A surface rich in carboxylates, prolines and exposed backbone poses an awkward chemical problem. Its polar groups are well served by water, so a binder has to replace the hydrogen bonds it displaces while finding enough nonpolar surface to bury. The target here is a DUF3298 domain-containing protein from Rothia, possibly a single domain of it, and the binder is a 78-residue minibinder. All structures and binding effects are computed, not measured.

Target: MDVSAAGFTDMQVTAAGETGEYFLHGIFKHMPFSIQLSHPADYHGADFTFVAHTMNRASAYRQDAELFLQNILAENPGALGVSEGDRAPDGPLLSLPEFMFYEGSSWSIVFRESPLPIAEPYGILINFCDSKIIGFEDISGSEEI

Starting binder: SEYYEISEESKEKREELREYIKSVMAEKRGEGGSPGPFRGFRYYNVKEVLTEEEREERERLKEELIASRKEDYERQRQ

The starting model sets two helices against the target's loop around E120, P121 and Y122, and runs a short strand beside the target's C-terminal residues. Each trial mutates the baseline, the best design so far, and is compared with it.

## Trial 1: G30W

It is G30W whose consequences are considered first: predicted binding holds. Binder G30, in the loop after helix 1, has no persistent contact with the target, and tryptophan finds none either. A large aromatic presumably adds little without a surface to cover. The baseline is unchanged.

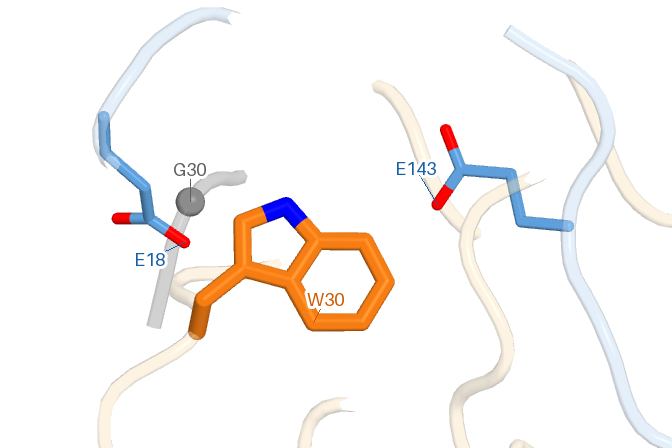
G30W near target E18 and E143, with the old binder overlaid on the new pose, the old side chain gray, the new one orange and target residues blue. The close-ups each come from a single predicted structure, whose polar contacts are dashed; the discussion ignores those that don't recur across predictions.

## Trial 2: R42A

In mutant R42A, predicted binding is preserved. Like arginine, alanine at this loop position makes a main-chain hydrogen bond with target E143 and rests against I145, suggesting that the guanidinium contributes little. Elsewhere, binder Y4 loses its hold on target G91. The baseline keeps R42.

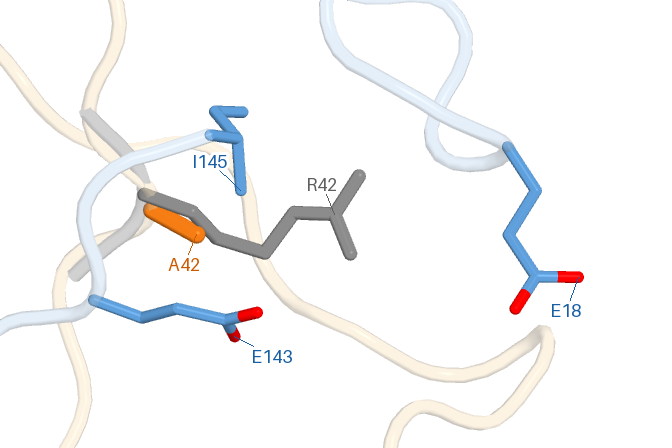
R42A with target E18, E143 and I145.

## Trial 3: R39D, V46I, L65R

If R39D, V46I and L65R were made together, binding would probably be severely compromised. In the baseline, the binder's loop residues R39 and V46 lie against target H25 and G141, and L65 in helix 2 against E120. The variant cannot be placed reliably, so its contacts are unknown. The charge reversal, added bulk or new charge could each be responsible, and none is kept.

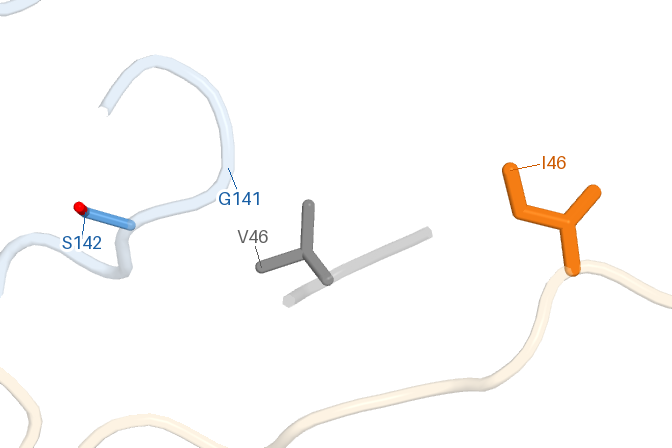
V46I overlaid on the baseline pose, with target G141 and S142.

## Trial 4: L65E

For L65E alone, predicted binding worsens sharply, and no dependable complex emerges. The mutation replaces a leucine touching target E120 with another carboxylate, so repulsion is plausible. Oppositely charged arginine also appears in a much poorer variant, though with other mutations, so the loss of nonpolar packing may matter as well. L65 stays.

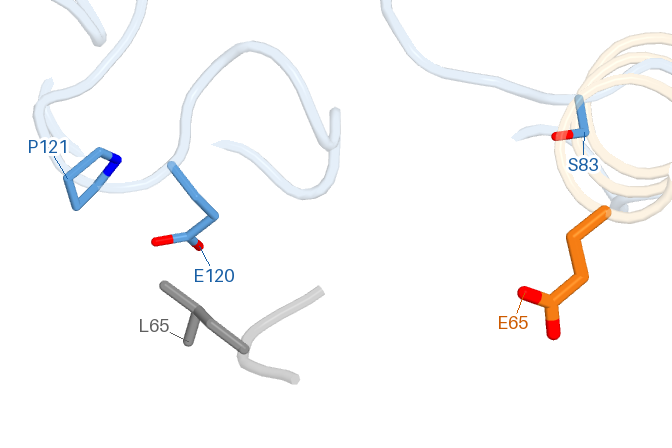
L65E overlaid on the baseline pose, with target S83, E120 and P121.

## Trial 5: R18K, P37A, A67K

Mutant R18K/P37A/A67K has greatly diminished predicted binding, with no trustworthy placement. Binder R18 in helix 1 normally hydrogen-bonds to the backbone of target P121 and lies across P121 and Y122. Loop residue P37 contacts target S34 and Y102, while A67 in helix 2 has no regular partner. Lysine keeps the charge but lacks arginine's flat, multiply donating head, which is one possible but unisolated cause. The baseline stands.

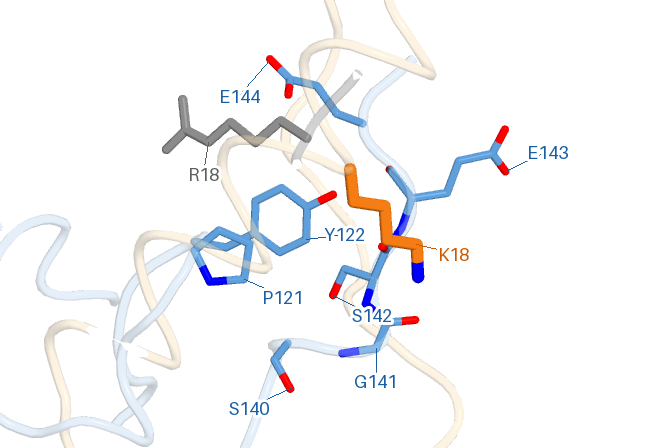
R18K overlaid on the baseline pose, with target P121, Y122 and S140 through E144.

## Trial 6: P37R, F38A, Y44P

With P37R, F38A and Y44P, binding would probably be much weaker, and the pose becomes indeterminate. In the baseline, binder P37 touches target Y102, F38 covers M100, and strand residue Y44 meets E143. Alanine removes an aromatic ring, and proline in a strand removes a backbone NH and restricts its geometry. Either could hurt, but blame cannot be assigned. All three are dropped.

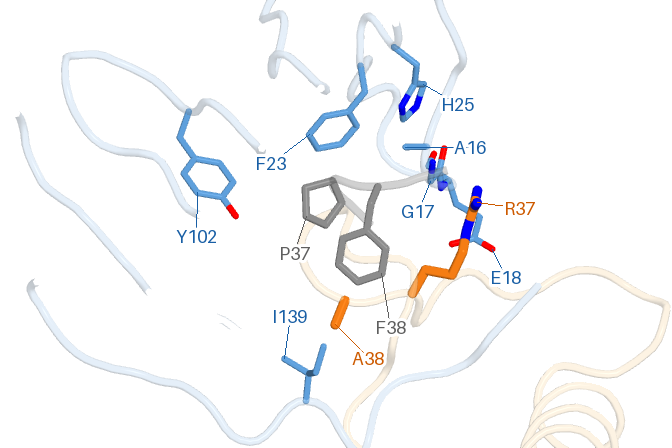
F38A and P37R overlaid on the baseline pose, with target residues including F23, H25 and Y102.

## Trial 7: F38L, Y43V, Y73K

The combination is F38L, Y43V and Y73K: predicted binding worsens greatly, leaving no credible pose. Binder F38 and strand residue Y43 normally contact the target's hydrophobic M100 and I139, whereas Y73 in helix 2 has no stable contact. Smaller side chains may leave those patches poorly covered, though three aromatics disappear at once. The baseline is retained.

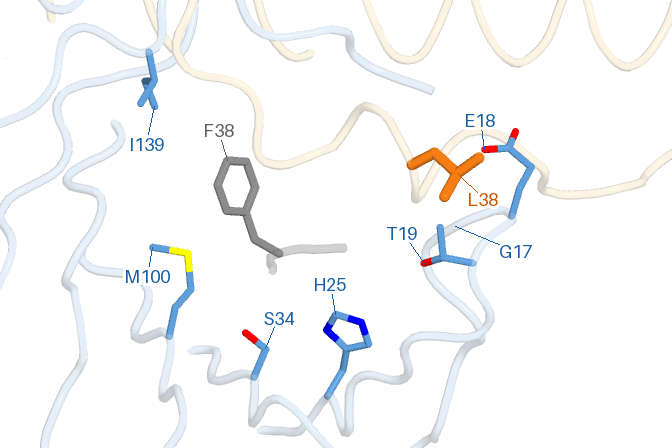
F38L overlaid on the baseline pose, with target residues including H25, S34, M100 and I139.

## Trial 8: L17A

In mutant L17A, predicted binding is heavily diminished, and the binder's position is unresolved. L17 extends from helix 1 onto target P121, whose ring offers nonpolar surface beside an acidic residue. Alanine probably cannot reach it, and may also weaken the binder's own helix packing. L17 is kept.

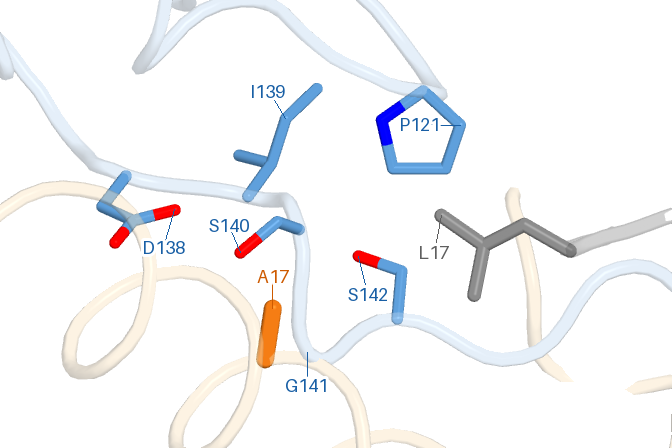
L17A overlaid on the baseline pose, with target P121 and D138 through S142.

## Trial 9: K62R

If K62R were made, binding would probably be improved. From binder helix 2, lysine hydrogen-bonds to target S140 and the backbone of E120. Arginine bonds to the backbones of both P117 and E120 while resting against S140. Its broad guanidinium seems better suited to bridging carbonyls.

The pose also shifts, which may contribute. Binder I21 moves from target Y122 to E143, F41 trades E144 for S34, Y43 gains V110, and R39 leaves H25. K62R enters the baseline.

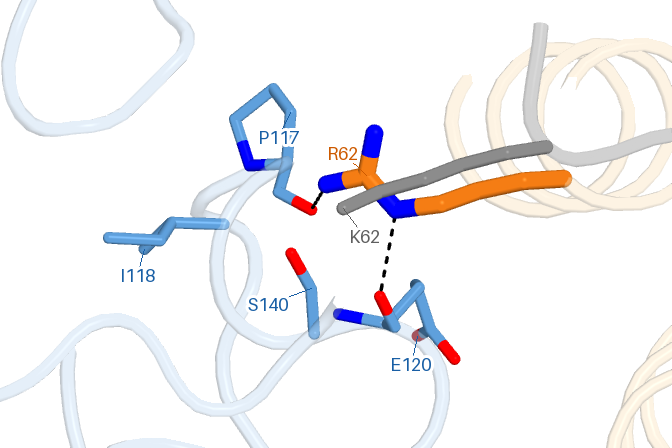
K62R with target P117, I118, E120 and S140.

## Trial 10: E12K, Y43F, K47E

Here the mutations are E12K, Y43F and K47E: predicted binding improves. In the binder's strand, Y43 sits against target V110, Y122, I139 and E144, hydrogen-bonding to R112 and E144. Phenylalanine keeps the packing without those bonds, so this largely hydrophobic patch apparently does not need the hydroxyl.

Binder position 12 in helix 1 stays out of contact, and loop position 47 only grazes target G141 before and after. Binder E2 gains target P92, while F41 leaves S34 and R58 loses its bond to S140. The contacts do not clearly explain the gain, and no mutation earns individual credit. All three are carried forward.

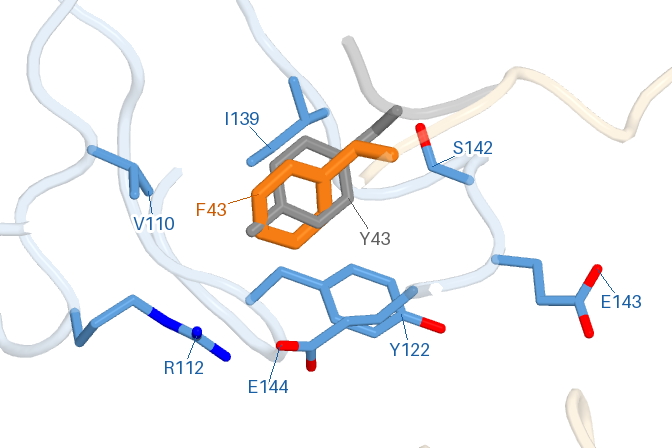
Y43F with target V110, R112, Y122, I139 and S142 through E144.

## Trial 11: Y3H, Y44A, K70Q

Mutant Y3H/Y44A/K70Q shows preserved binding in the prediction. Near the binder's N-terminus, H3 keeps tyrosine's contact with target S95 and adds L96. A44 retains the main-chain bond to target E143 and the contact with I145, suggesting that this strand position works mainly through its backbone. Q70 gives up the salt bridge to target D86, perhaps offset by new bonds from binder Y4 to D90 and Y73 to E113. None is adopted.

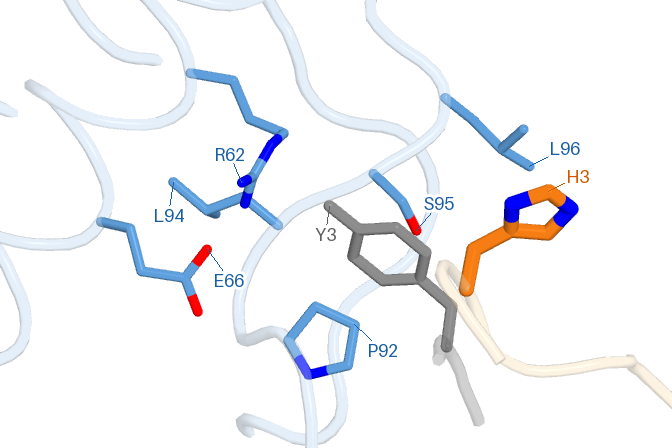
Y3H with target residues including P92, L94, S95 and L96.

## Trial 12: P37Y

With P37Y, binding would probably be little affected. In the current baseline, binder P37 no longer has a lasting target contact, and tyrosine merely brushes target T19. Binder R42 gains a bond to the I145 backbone, while V46 loses S142. The ring seems to find little to bury, and the baseline stays.

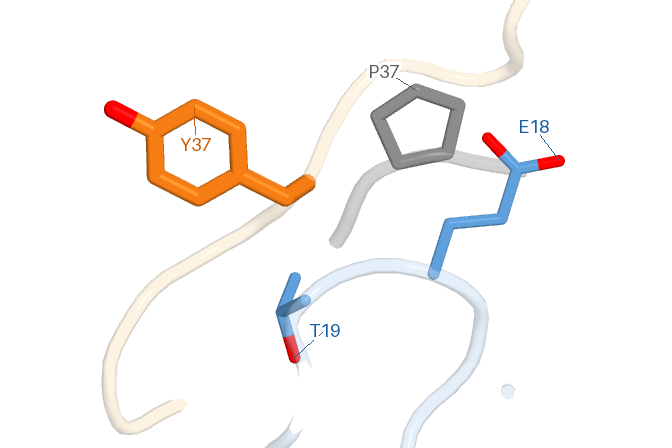
P37Y with target E18 and T19.

## Trial 13: P37G

For P37G, predicted binding holds. Neither residue engages the target consistently; binder F41 picks up target S34 and Q36, and E2 loses P92. Since both tyrosine and glycine are tolerated, neither size nor rigidity seems important at this loop position in the present pose. P37 remains.

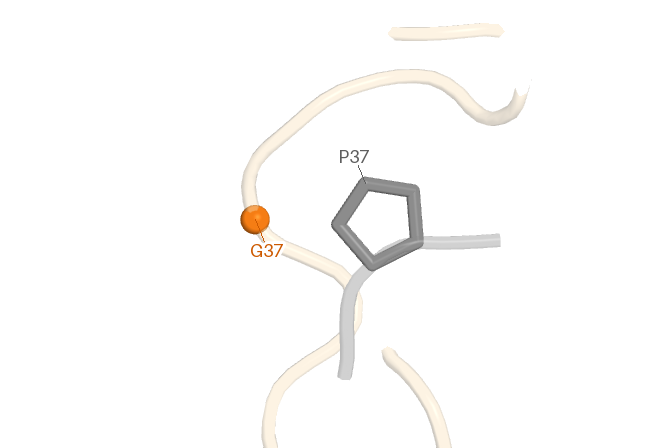
P37G with the old binder overlaid on the new pose and no target residue close enough to draw.

## Trial 14: F41W, Y73R, R77E

In mutant F41W/Y73R/R77E, predicted binding is about the same. Binder F41 touches target Y102, whereas tryptophan also spreads over F23, H25, S34 and M100. In helix 2, R73 keeps the contact with target P115, and its backbone partner changes from S114 to P115. E77 replaces a salt bridge to target D90 with like-charge proximity and loses R87 and A88; binder E74 also loses its bridge to R87. Gains and losses may cancel. The baseline is unchanged.

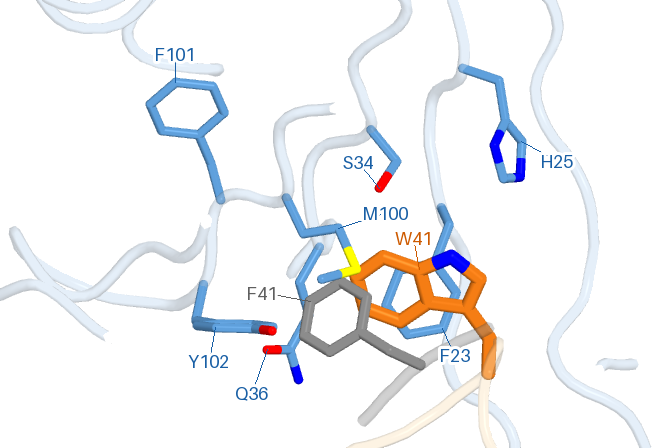
F41W with target residues including F23, H25, S34, M100 and Y102.

## Trial 15: I6M, E47M, K70F

If I6M, E47M and K70F were made, binding would probably be essentially unaltered. Binder loop position 6 only skims target E113 with either residue, while M47 settles more fully against G141 than glutamate does. F70 forfeits the bridge to target D86, and binder E74 again loses R87. These peripheral charge pairs may be worth little because they compete with water. The mutations are set aside.

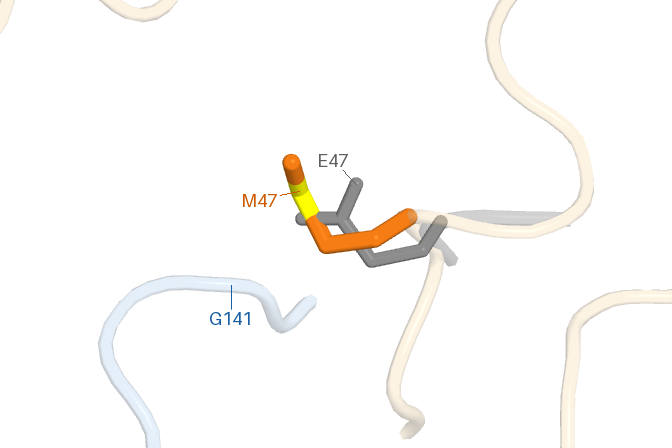
E47M with target G141.

## Trial 16: Y3E, Y4W, R77Y

With Y3E, Y4W and R77Y, predicted binding holds. Binder E3 keeps target S95 and adds L96. W4 covers G91, P92 and P115 as tyrosine does, adds D90, and bonds to the backbone of P92 instead of G91. Y77 exchanges the D90 salt bridge for packing and a backbone hydrogen bond there, losing R87 and A88. This edge appears to accept alternative chemistries without net gain, and the baseline stays.

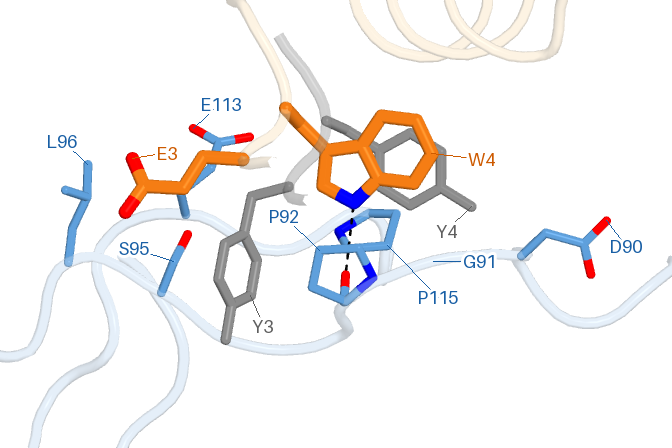
Y4W and Y3E with target residues including D90, G91, P92, S95, L96 and P115.

## What this target wants

The best design is that of trial 10, carrying E12K, Y43F, K47E and K62R. Its predicted binding is far better than the start's, and its interface is modelled with confidence.

Final binder: SEYYEISEESKKKREELREYIKSVMAEKRGEGGSPGPFRGFRFYNVEEVLTEEEREERERLREELIASRKEDYERQRQ

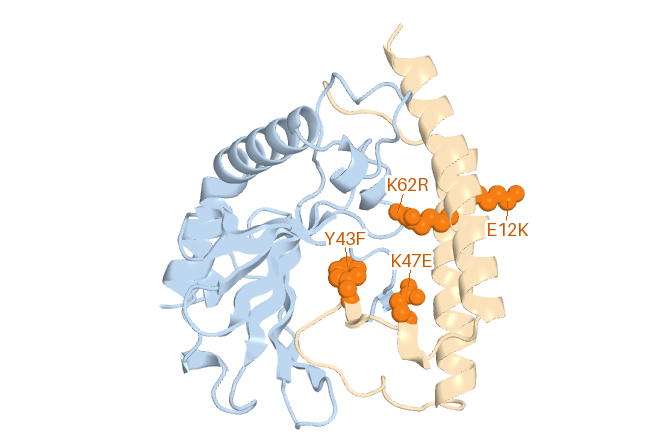
The final complex, with the target pale blue, the binder pale orange and side chains that differ from the start as orange spheres.

The predictions favor a binder that grips the target's P117 to Y122 segment. Single mutations support leucine at binder 17 against P121, leucine at 65 against E120 and P121, and arginine at 62 to reach the backbone of P117 and E120. Modelled contacts also suggest keeping R14 and R69 for salt bridges with target E113 and E120, and R18 across P121 and Y122.

Alongside, the models favor an aromatic at binder 43, phenylalanine in the best design, over target V110, Y122 and I139. The backbone of binder 42, 44 and 46 pairs with target I145, E143 and G141, and needs no large side chain at 42 or 44.

The predictions argue against shrinking L17 or placing an acid at 65. Proline in the strand and smaller residues at 38 or 43 are suspect, though only from combined mutations. Added bulk at 30 or 37 and remodelling of the peripheral contacts at 3, 4, 70, 73 and 77 bring no predicted benefit in these trials.